Engineer: How does a nanobody grip a site that mixes exposed backbone, greasy side chains and both kinds of charge? The target is a GapS6a family protein from Pseudomonas.

Target sequence: MDFITTGLIASSVYDILKAGLKVTSGELTKRLTRWLKEDVITQALVSEINTLGINDDMSEKAISERLKQSKNISDILDKINSSPAITQSKFNDITQNHSGNGDNIAGNIITINHK

Starting nanobody, numbered sequentially like the target: QVQLQESGGGLVQPGGSLRLSCAASGRTSGAYSMSWFRQAPGKEREFVATASLTHDSTFYADSVQGRFTVSRDNAKNTVYLQMNSLKPEDTAVYYCAIRIDENYYYGSGYWGQGTQVTVSS

A model of the two together, with the target as the first chain:
Amino acid sequence: MDFITTGLIASSVYDILKAGLKVTSGELTKRLTRWLKEDVITQALVSEINTLGINDDMSEKAISERLKQSKNISDILDKINSSPAITQSKFNDITQNHSGNGDNIAGNIITINHK
Amino acid sequence: QVQLQESGGGLVQPGGSLRLSCAASGRTSGAYSMSWFRQAPGKEREFVATASLTHDSTFYADSVQGRFTVSRDNAKNTVYLQMNSLKPEDTAVYYCAIRIDENYYYGSGYWGQGTQVTVSS
Repeated sequence: MDFITTGLIASSVYDILKAGLKVTSGELTKRLTRWLKEDVITQALVSEINTLGINDDMSEKAISERLKQSKNISDILDKINSSPAITQSKFNDITQNHSGNGDNIAGNIITINHK
Repeated sequence: QVQLQESGGGLVQPGGSLRLSCAASGRTSGAYSMSWFRQAPGKEREFVATASLTHDSTFYADSVQGRFTVSRDNAKNTVYLQMNSLKPEDTAVYYCAIRIDENYYYGSGYWGQGTQVTVSS
């Protein structure tokens, strides 16, 4: 799975708001389960989103632009995208699984470098 | 297509310093961060530090906070990791990573081949 962007978050927020729901950790996690694995990071993201004045009259693009302008959102996304759950999953998707003792590590490392 | 090349690793005594470099080449349009990770034998790769390319932000793992400094050269697509007060626990292969928005929904990450850092008396 690739790294998440403000666009994917905006799509999730838009869908939540169009459903008449509040942007909560529960609603956002349901839609972004692969990336939102840690409660503390998810709560921080939701808290920051709710400070940005986003509402159900905004288009998805407008929401995405509001998210991009926020330094705090960008910082949180960098933390999410640096997590072991994201980076290890991408390695496992490309190469043979490894159960912890170094037996296949070299194959994983080599296969993620692109020309 | 993007390629990353790390350099600056080596053998150093505890308490010593090293400066790692990571040069990005190829297509870096849409890049939003460059990061350092490390992997010790028998352990999973762990986050070390990130430099934001879109904001003036840096982030560090708790284990290196105050000892390591990440910086970048905007003109050269290069990031550095200054590692001070090195401990045996810092021994690992250090990897550079760049994250690039590929489309509206998803970005891709690209890794270097790594540079070995060994801290031993």

Analyst: It has to cover nonpolar surface while finding partners for the polar groups it buries. All structures and effects here come from a prediction model, and real binding may differ.

Engineer: What are S33W, R99I and Y106T likely to do to binding?

Analyst: Likely diminish it. The mutant has no reliable placement. In the parent sequence, CDR3's Arg99 hydrogen-bonds to target Ser82 and Tyr106 meets target Trp35. Losing either could matter, as could CDR1's added bulk.

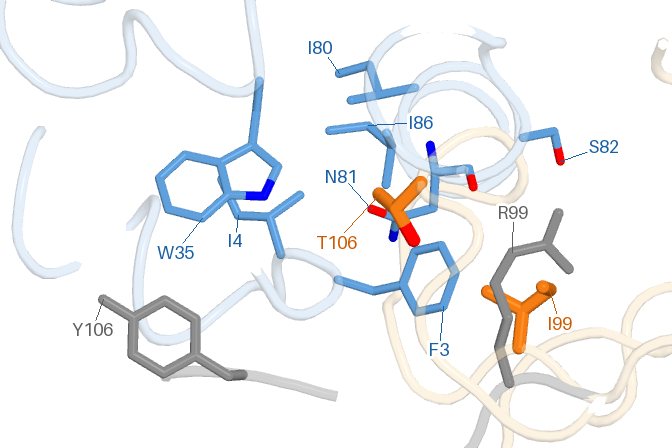
Y106T and R99I overlaid on the parent pose near target Phe3, Trp35 and Ser82, with old side chains gray, new ones orange and target residues blue. Throughout, dashed lines are the polar contacts of just the one model drawn; a bond that most other predictions lack is treated as absent in the text.

Engineer: Does F59R improve binding?

Analyst: Yes, a predicted improvement. In CDR2, Phe59 lies against target Asp75 and Lys79, whereas arginine forms a salt bridge with target Asp78. The pose shifts, and the binder's Thr50 and Arg99 also bond to Asp78, though Ser57 loses its bond to target Lys71. Charge pairing seems to suit this helix better than a ring. F59R enters the parent sequence.

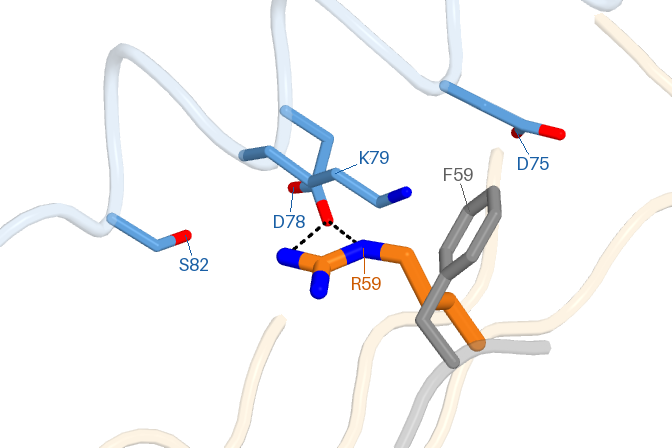
F59R beside target Asp75, Asp78 and Lys79.

Engineer: What do S33D, T50S and S52L do to the complex's strength?

Analyst: Weaken it greatly, by prediction, leaving its arrangement uncertain. The binder's Ser33 and Thr50 both face target Asp78, so aspartate may be repelled and serine may fit less snugly. Leucine could also crowd target Ser74.

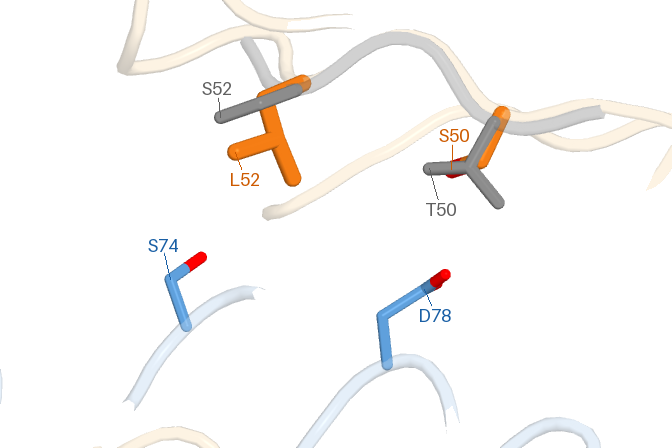
T50S and S52L overlaid on the parent pose near target Ser74 and Asp78.

Engineer: What's the likely effect of R59F, S108T and G109Q?

Analyst: Much poorer binding, with no settled pose. The binder gives up Arg59's salt bridge, but the starting design docks with Phe59, so the larger CDR3 residues near target Phe3 may contribute.

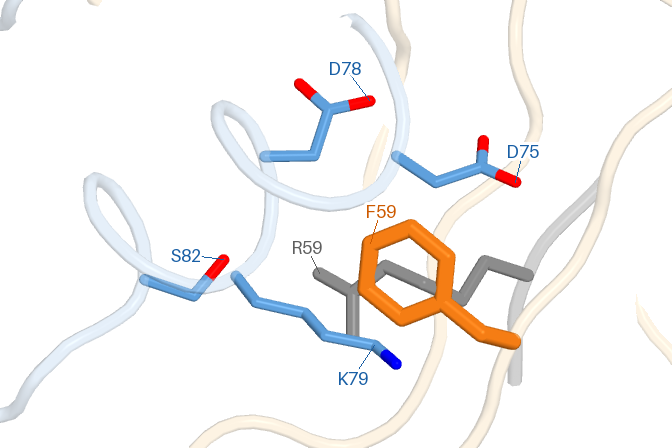
R59F near target Asp78 and Lys79.

Engineer: Are S108R and G109E an improvement?

Analyst: No, a predicted regression. The pose moves, binder position 108 still only grazes target Phe3, and Glu109 now rests against that ring. Neither new charge finds a partner, a possible cost.

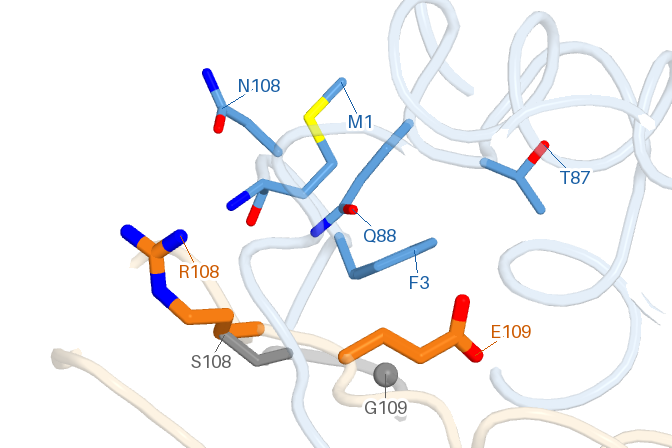
G109E and S108R near target Met1 and Phe3.

Engineer: What does D101P do to the complex?

Analyst: It is expected to weaken it severely, with no clear docking. CDR3's Asp101 only brushes target Thr5, so contacts don't explain this. Proline may restrict the loop's shape.

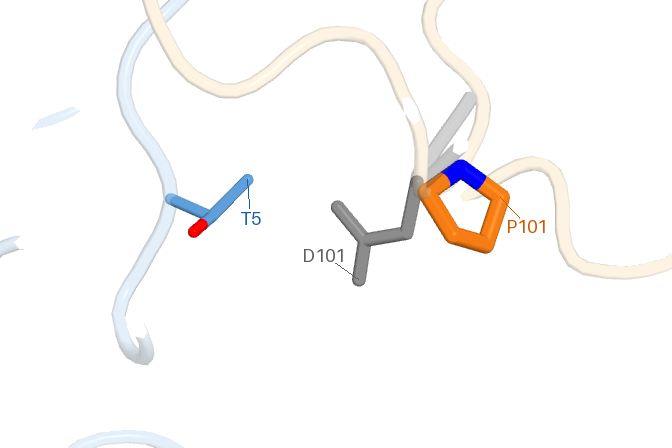
D101P overlaid on the parent pose near target Thr5.

Engineer: How are S29E, Y104E and S108Y likely to affect binding?

Analyst: Likely diminish it sharply, leaving no dependable pose. CDR3's Tyr104 lies against target Gly7 and Ser64 and hydrogen-bonds to Glu60, which could repel a glutamate. The other sites make little or no contact, but their substitutions can't be cleared.

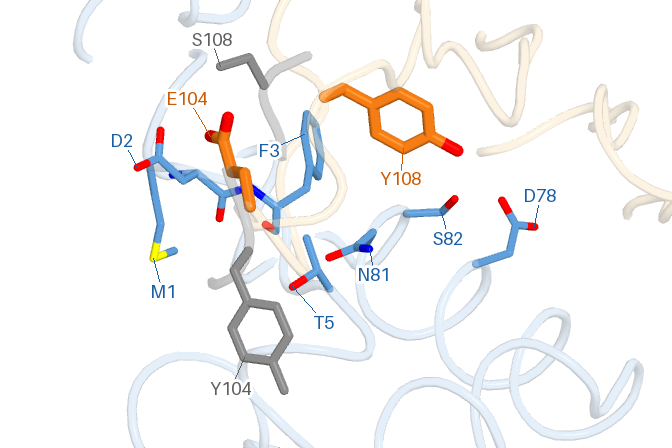
Y104E and S108Y overlaid on the parent pose near target Phe3 and Thr5.

Engineer: Does S57D make a better binder?

Analyst: No, a large predicted regression, and the placement becomes uncertain. CDR2's Ser57 sits at the edge of target Asp75, so repulsion between carboxylates is a plausible cause.

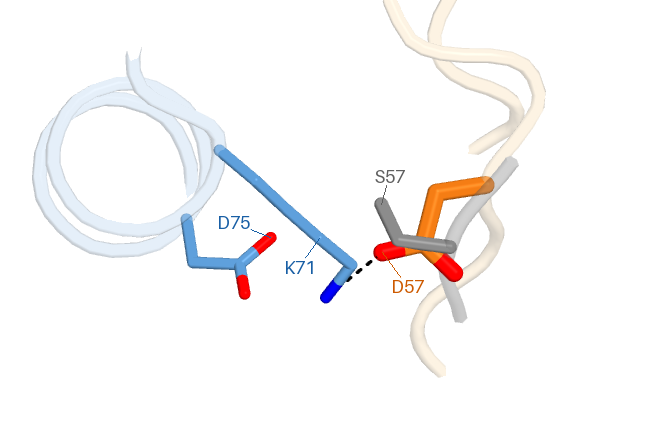
S57D near target Lys71 and Asp75.

Engineer: What do R59F, N103G and S108I do to the complex?

Analyst: Weaken it greatly in the model, which finds no trustworthy arrangement. Arg59's bridge to target Asp78 goes again, while glycine may loosen CDR3 near target Thr5 and isoleucine may crowd target Phe3.

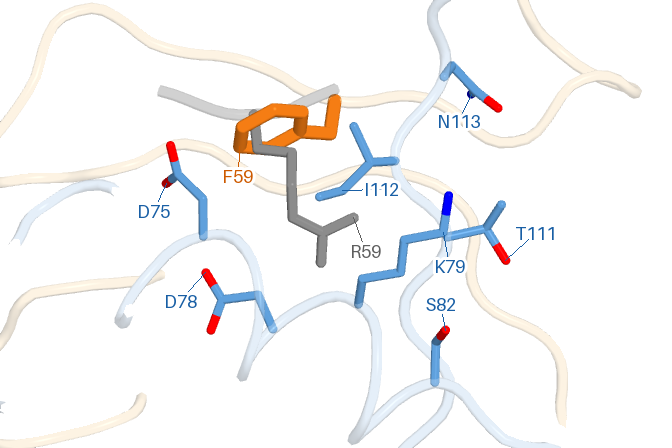
R59F near target Asp75, Asp78 and Ser82.

Engineer: What are S52A and Y105S likely to do?

Analyst: Likely cut binding steeply, with docking unresolved. The binder's Ser52 scarcely reaches target Ser74, but Tyr105 covers target Leu8. Serine may be too short for that, though the substitutions aren't separated.

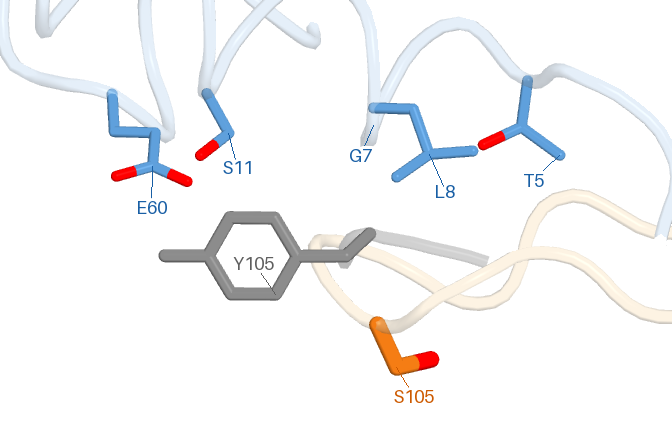
Y105S near target Thr5 and Leu8.

Engineer: Do D101P and S108R together improve binding?

Analyst: Yes, a large predicted improvement, and both join the parent sequence. Their own contacts stay faint: Pro101 moves from target Thr5 toward Phe3, and Arg108 skims target Asp2 and Phe3. In the shifted pose, the binder's Tyr32 gains target Phe3 and Tyr106 gains Ile4. Since proline alone fares badly, the pair may reposition CDR3 cooperatively.

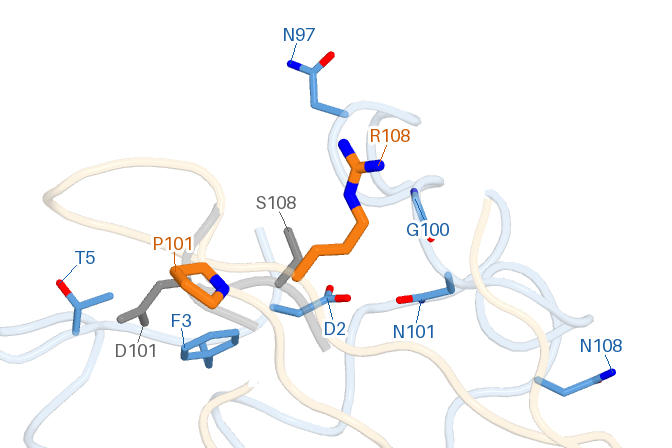
S108R and D101P near target Asp2, Phe3 and Thr5.

Engineer: What do R108S and G109L do to the complex?

Analyst: Weaken it markedly, by prediction, with no pose established. This restores the binder's unfavorable pairing of Pro101 with Ser108. Leucine might also disturb Gly109's backbone bond to target Asp2.

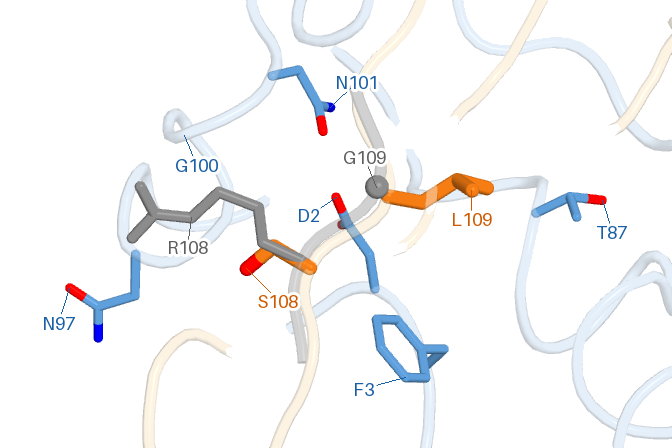
G109L and R108S overlaid on the parent pose near target Asp2 and Phe3.

Engineer: What's the likely effect of H55T, R99M and G109Y?

Analyst: Poorer binding. The binder's Thr55 keeps only target Lys71 from histidine's wider patch. Met99 still touches target Phe3 and Asn81 but lacks arginine's salt bridge and hydrogen bonds, and Thr50 also loses target Asp78. Tyr109 trades target Asp2 for Asn81 and Thr87, apparently too little compensation.

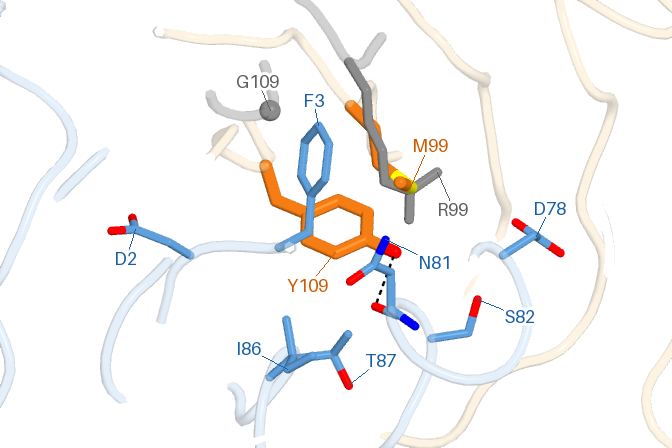
G109Y and R99M near target Asp78, Asn81 and Thr87.

Engineer: Are I100F and Y110L an improvement?

Analyst: No, a major predicted regression, without a credible pose. CDR3's Ile100 hardly meets target Phe3 and Tyr110 has no steady contact, so the interface offers no explanation.

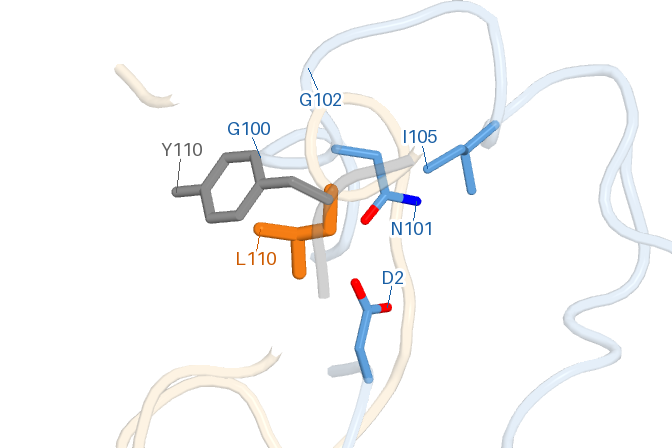
Y110L overlaid on the parent pose near target Asp2.

Engineer: What do S57T, Y105R and R108K do to the complex?

Analyst: Strengthen it, according to the model, and all carry forward. The binder's Arg105 keeps the backbone bonds to target Thr5 and contact with Leu8, adding a hydrogen bond to Ser11. A long chain with a polar tip seems to suit that spot. Thr57 keeps target Lys71 but drops the Asp75 bond, Lys108 stays peripheral, and framework Arg45 bonds to target Gln88. Credit can't be divided.

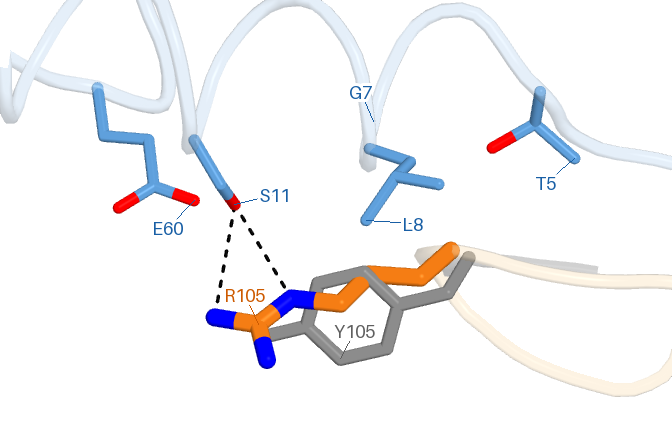
Y105R near target Thr5, Leu8 and Ser11.

Engineer: What are R59Q and R99N likely to do to binding?

Analyst: Likely diminish it greatly. Both binder salt bridges to target Asp78 disappear, along with Thr50's hydrogen bond. Gln59 bonds to target Asp75 and Lys79 instead, and Asn99 retains only target Phe3. Shorter, neutral amides appear to be poor replacements.

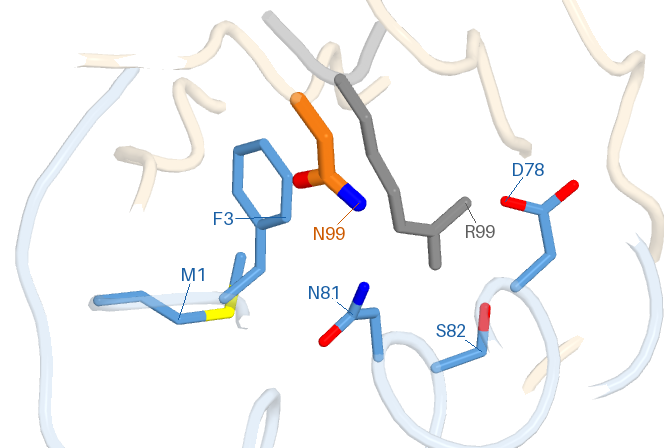
R99N near target Phe3, Asp78 and Ser82.

Engineer: Do Y106M, K108R and G109E improve binding?

Analyst: Yes, a predicted improvement, and they enter the parent sequence together. The binder's Met106 keeps target Ile4 and Trp35, exchanging Leu8 for Met1, which Arg108 also meets more fully. Glu109 forms a salt bridge with target Lys90, a partner it lacks in the earlier mutant. That may offset Arg99 now lying near the same lysine and Arg59 losing its bond to target Ser82.

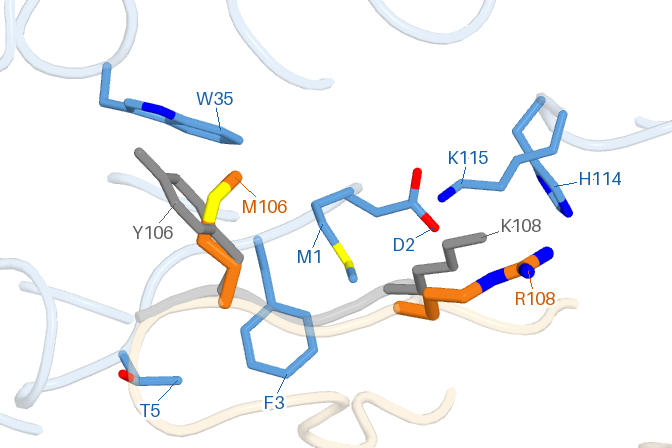
Y106M and K108R near target Met1, Phe3 and Trp35.

Engineer: What do S52D, R99I and Y104H do to the complex?

Analyst: Weaken it severely in the prediction, leaving no firm placement. Isoleucine can't reproduce Arg99's bonds to target Asp78, Asn81 and Ser82. Histidine may miss Tyr104's partner, target Glu60, and Asp52 adds charge near an acidic stretch of the target.

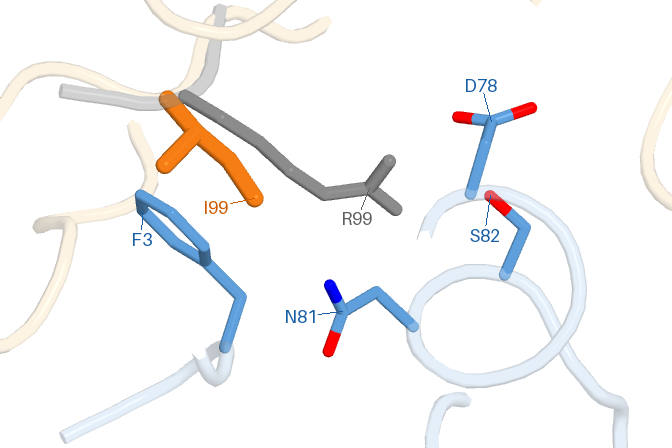
R99I overlaid on the parent pose near target Asp78, Asn81 and Ser82.

Engineer: Which design is best overall?

Analyst: The one carrying S57T, F59R, D101P, Y105R, Y106M, S108R and G109E. It is predicted to bind far better than the start, with a confidently modelled interface.

Final sequence: QVQLQESGGGLVQPGGSLRLSCAASGRTSGAYSMSWFRQAPGKEREFVATASLTHDTTRYADSVQGRFTVSRDNAKNTVYLQMNSLKPEDTAVYYCAIRIPENYRMGREYWGQGTQVTVSS

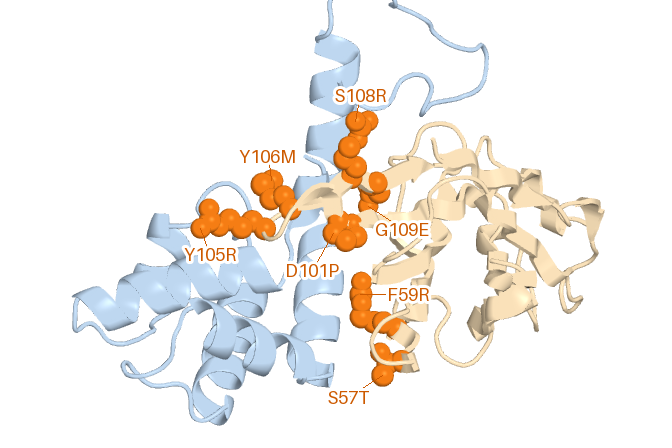
The final complex, target pale blue and binder pale orange, with side chains that differ from the start as orange spheres.

Engineer: What does this target want from a binder?

Analyst: The predictions favor binder arginines at 59 and 99, with Thr50, surrounding target Asp78. They favor CDR3 backbone bonds along target Asp2, Phe3 and Thr5, with Pro101 accompanied by a basic residue at 108. The best design has Tyr104 and Arg105 engaging target Glu60, a nonpolar Met106 against Trp35, and Glu109 paired with Lys90, though these choices aren't isolated. Its His55 meets the target around Lys71, while framework Phe37 and Phe47 cover target Ser82.

The predictions disfavor aspartate at binder position 57 and proline at 101 beside Ser108. Mutants that remove Arg59 or Arg99, replace Tyr104, or put serine at 105 also fare worse, always alongside other substitutions.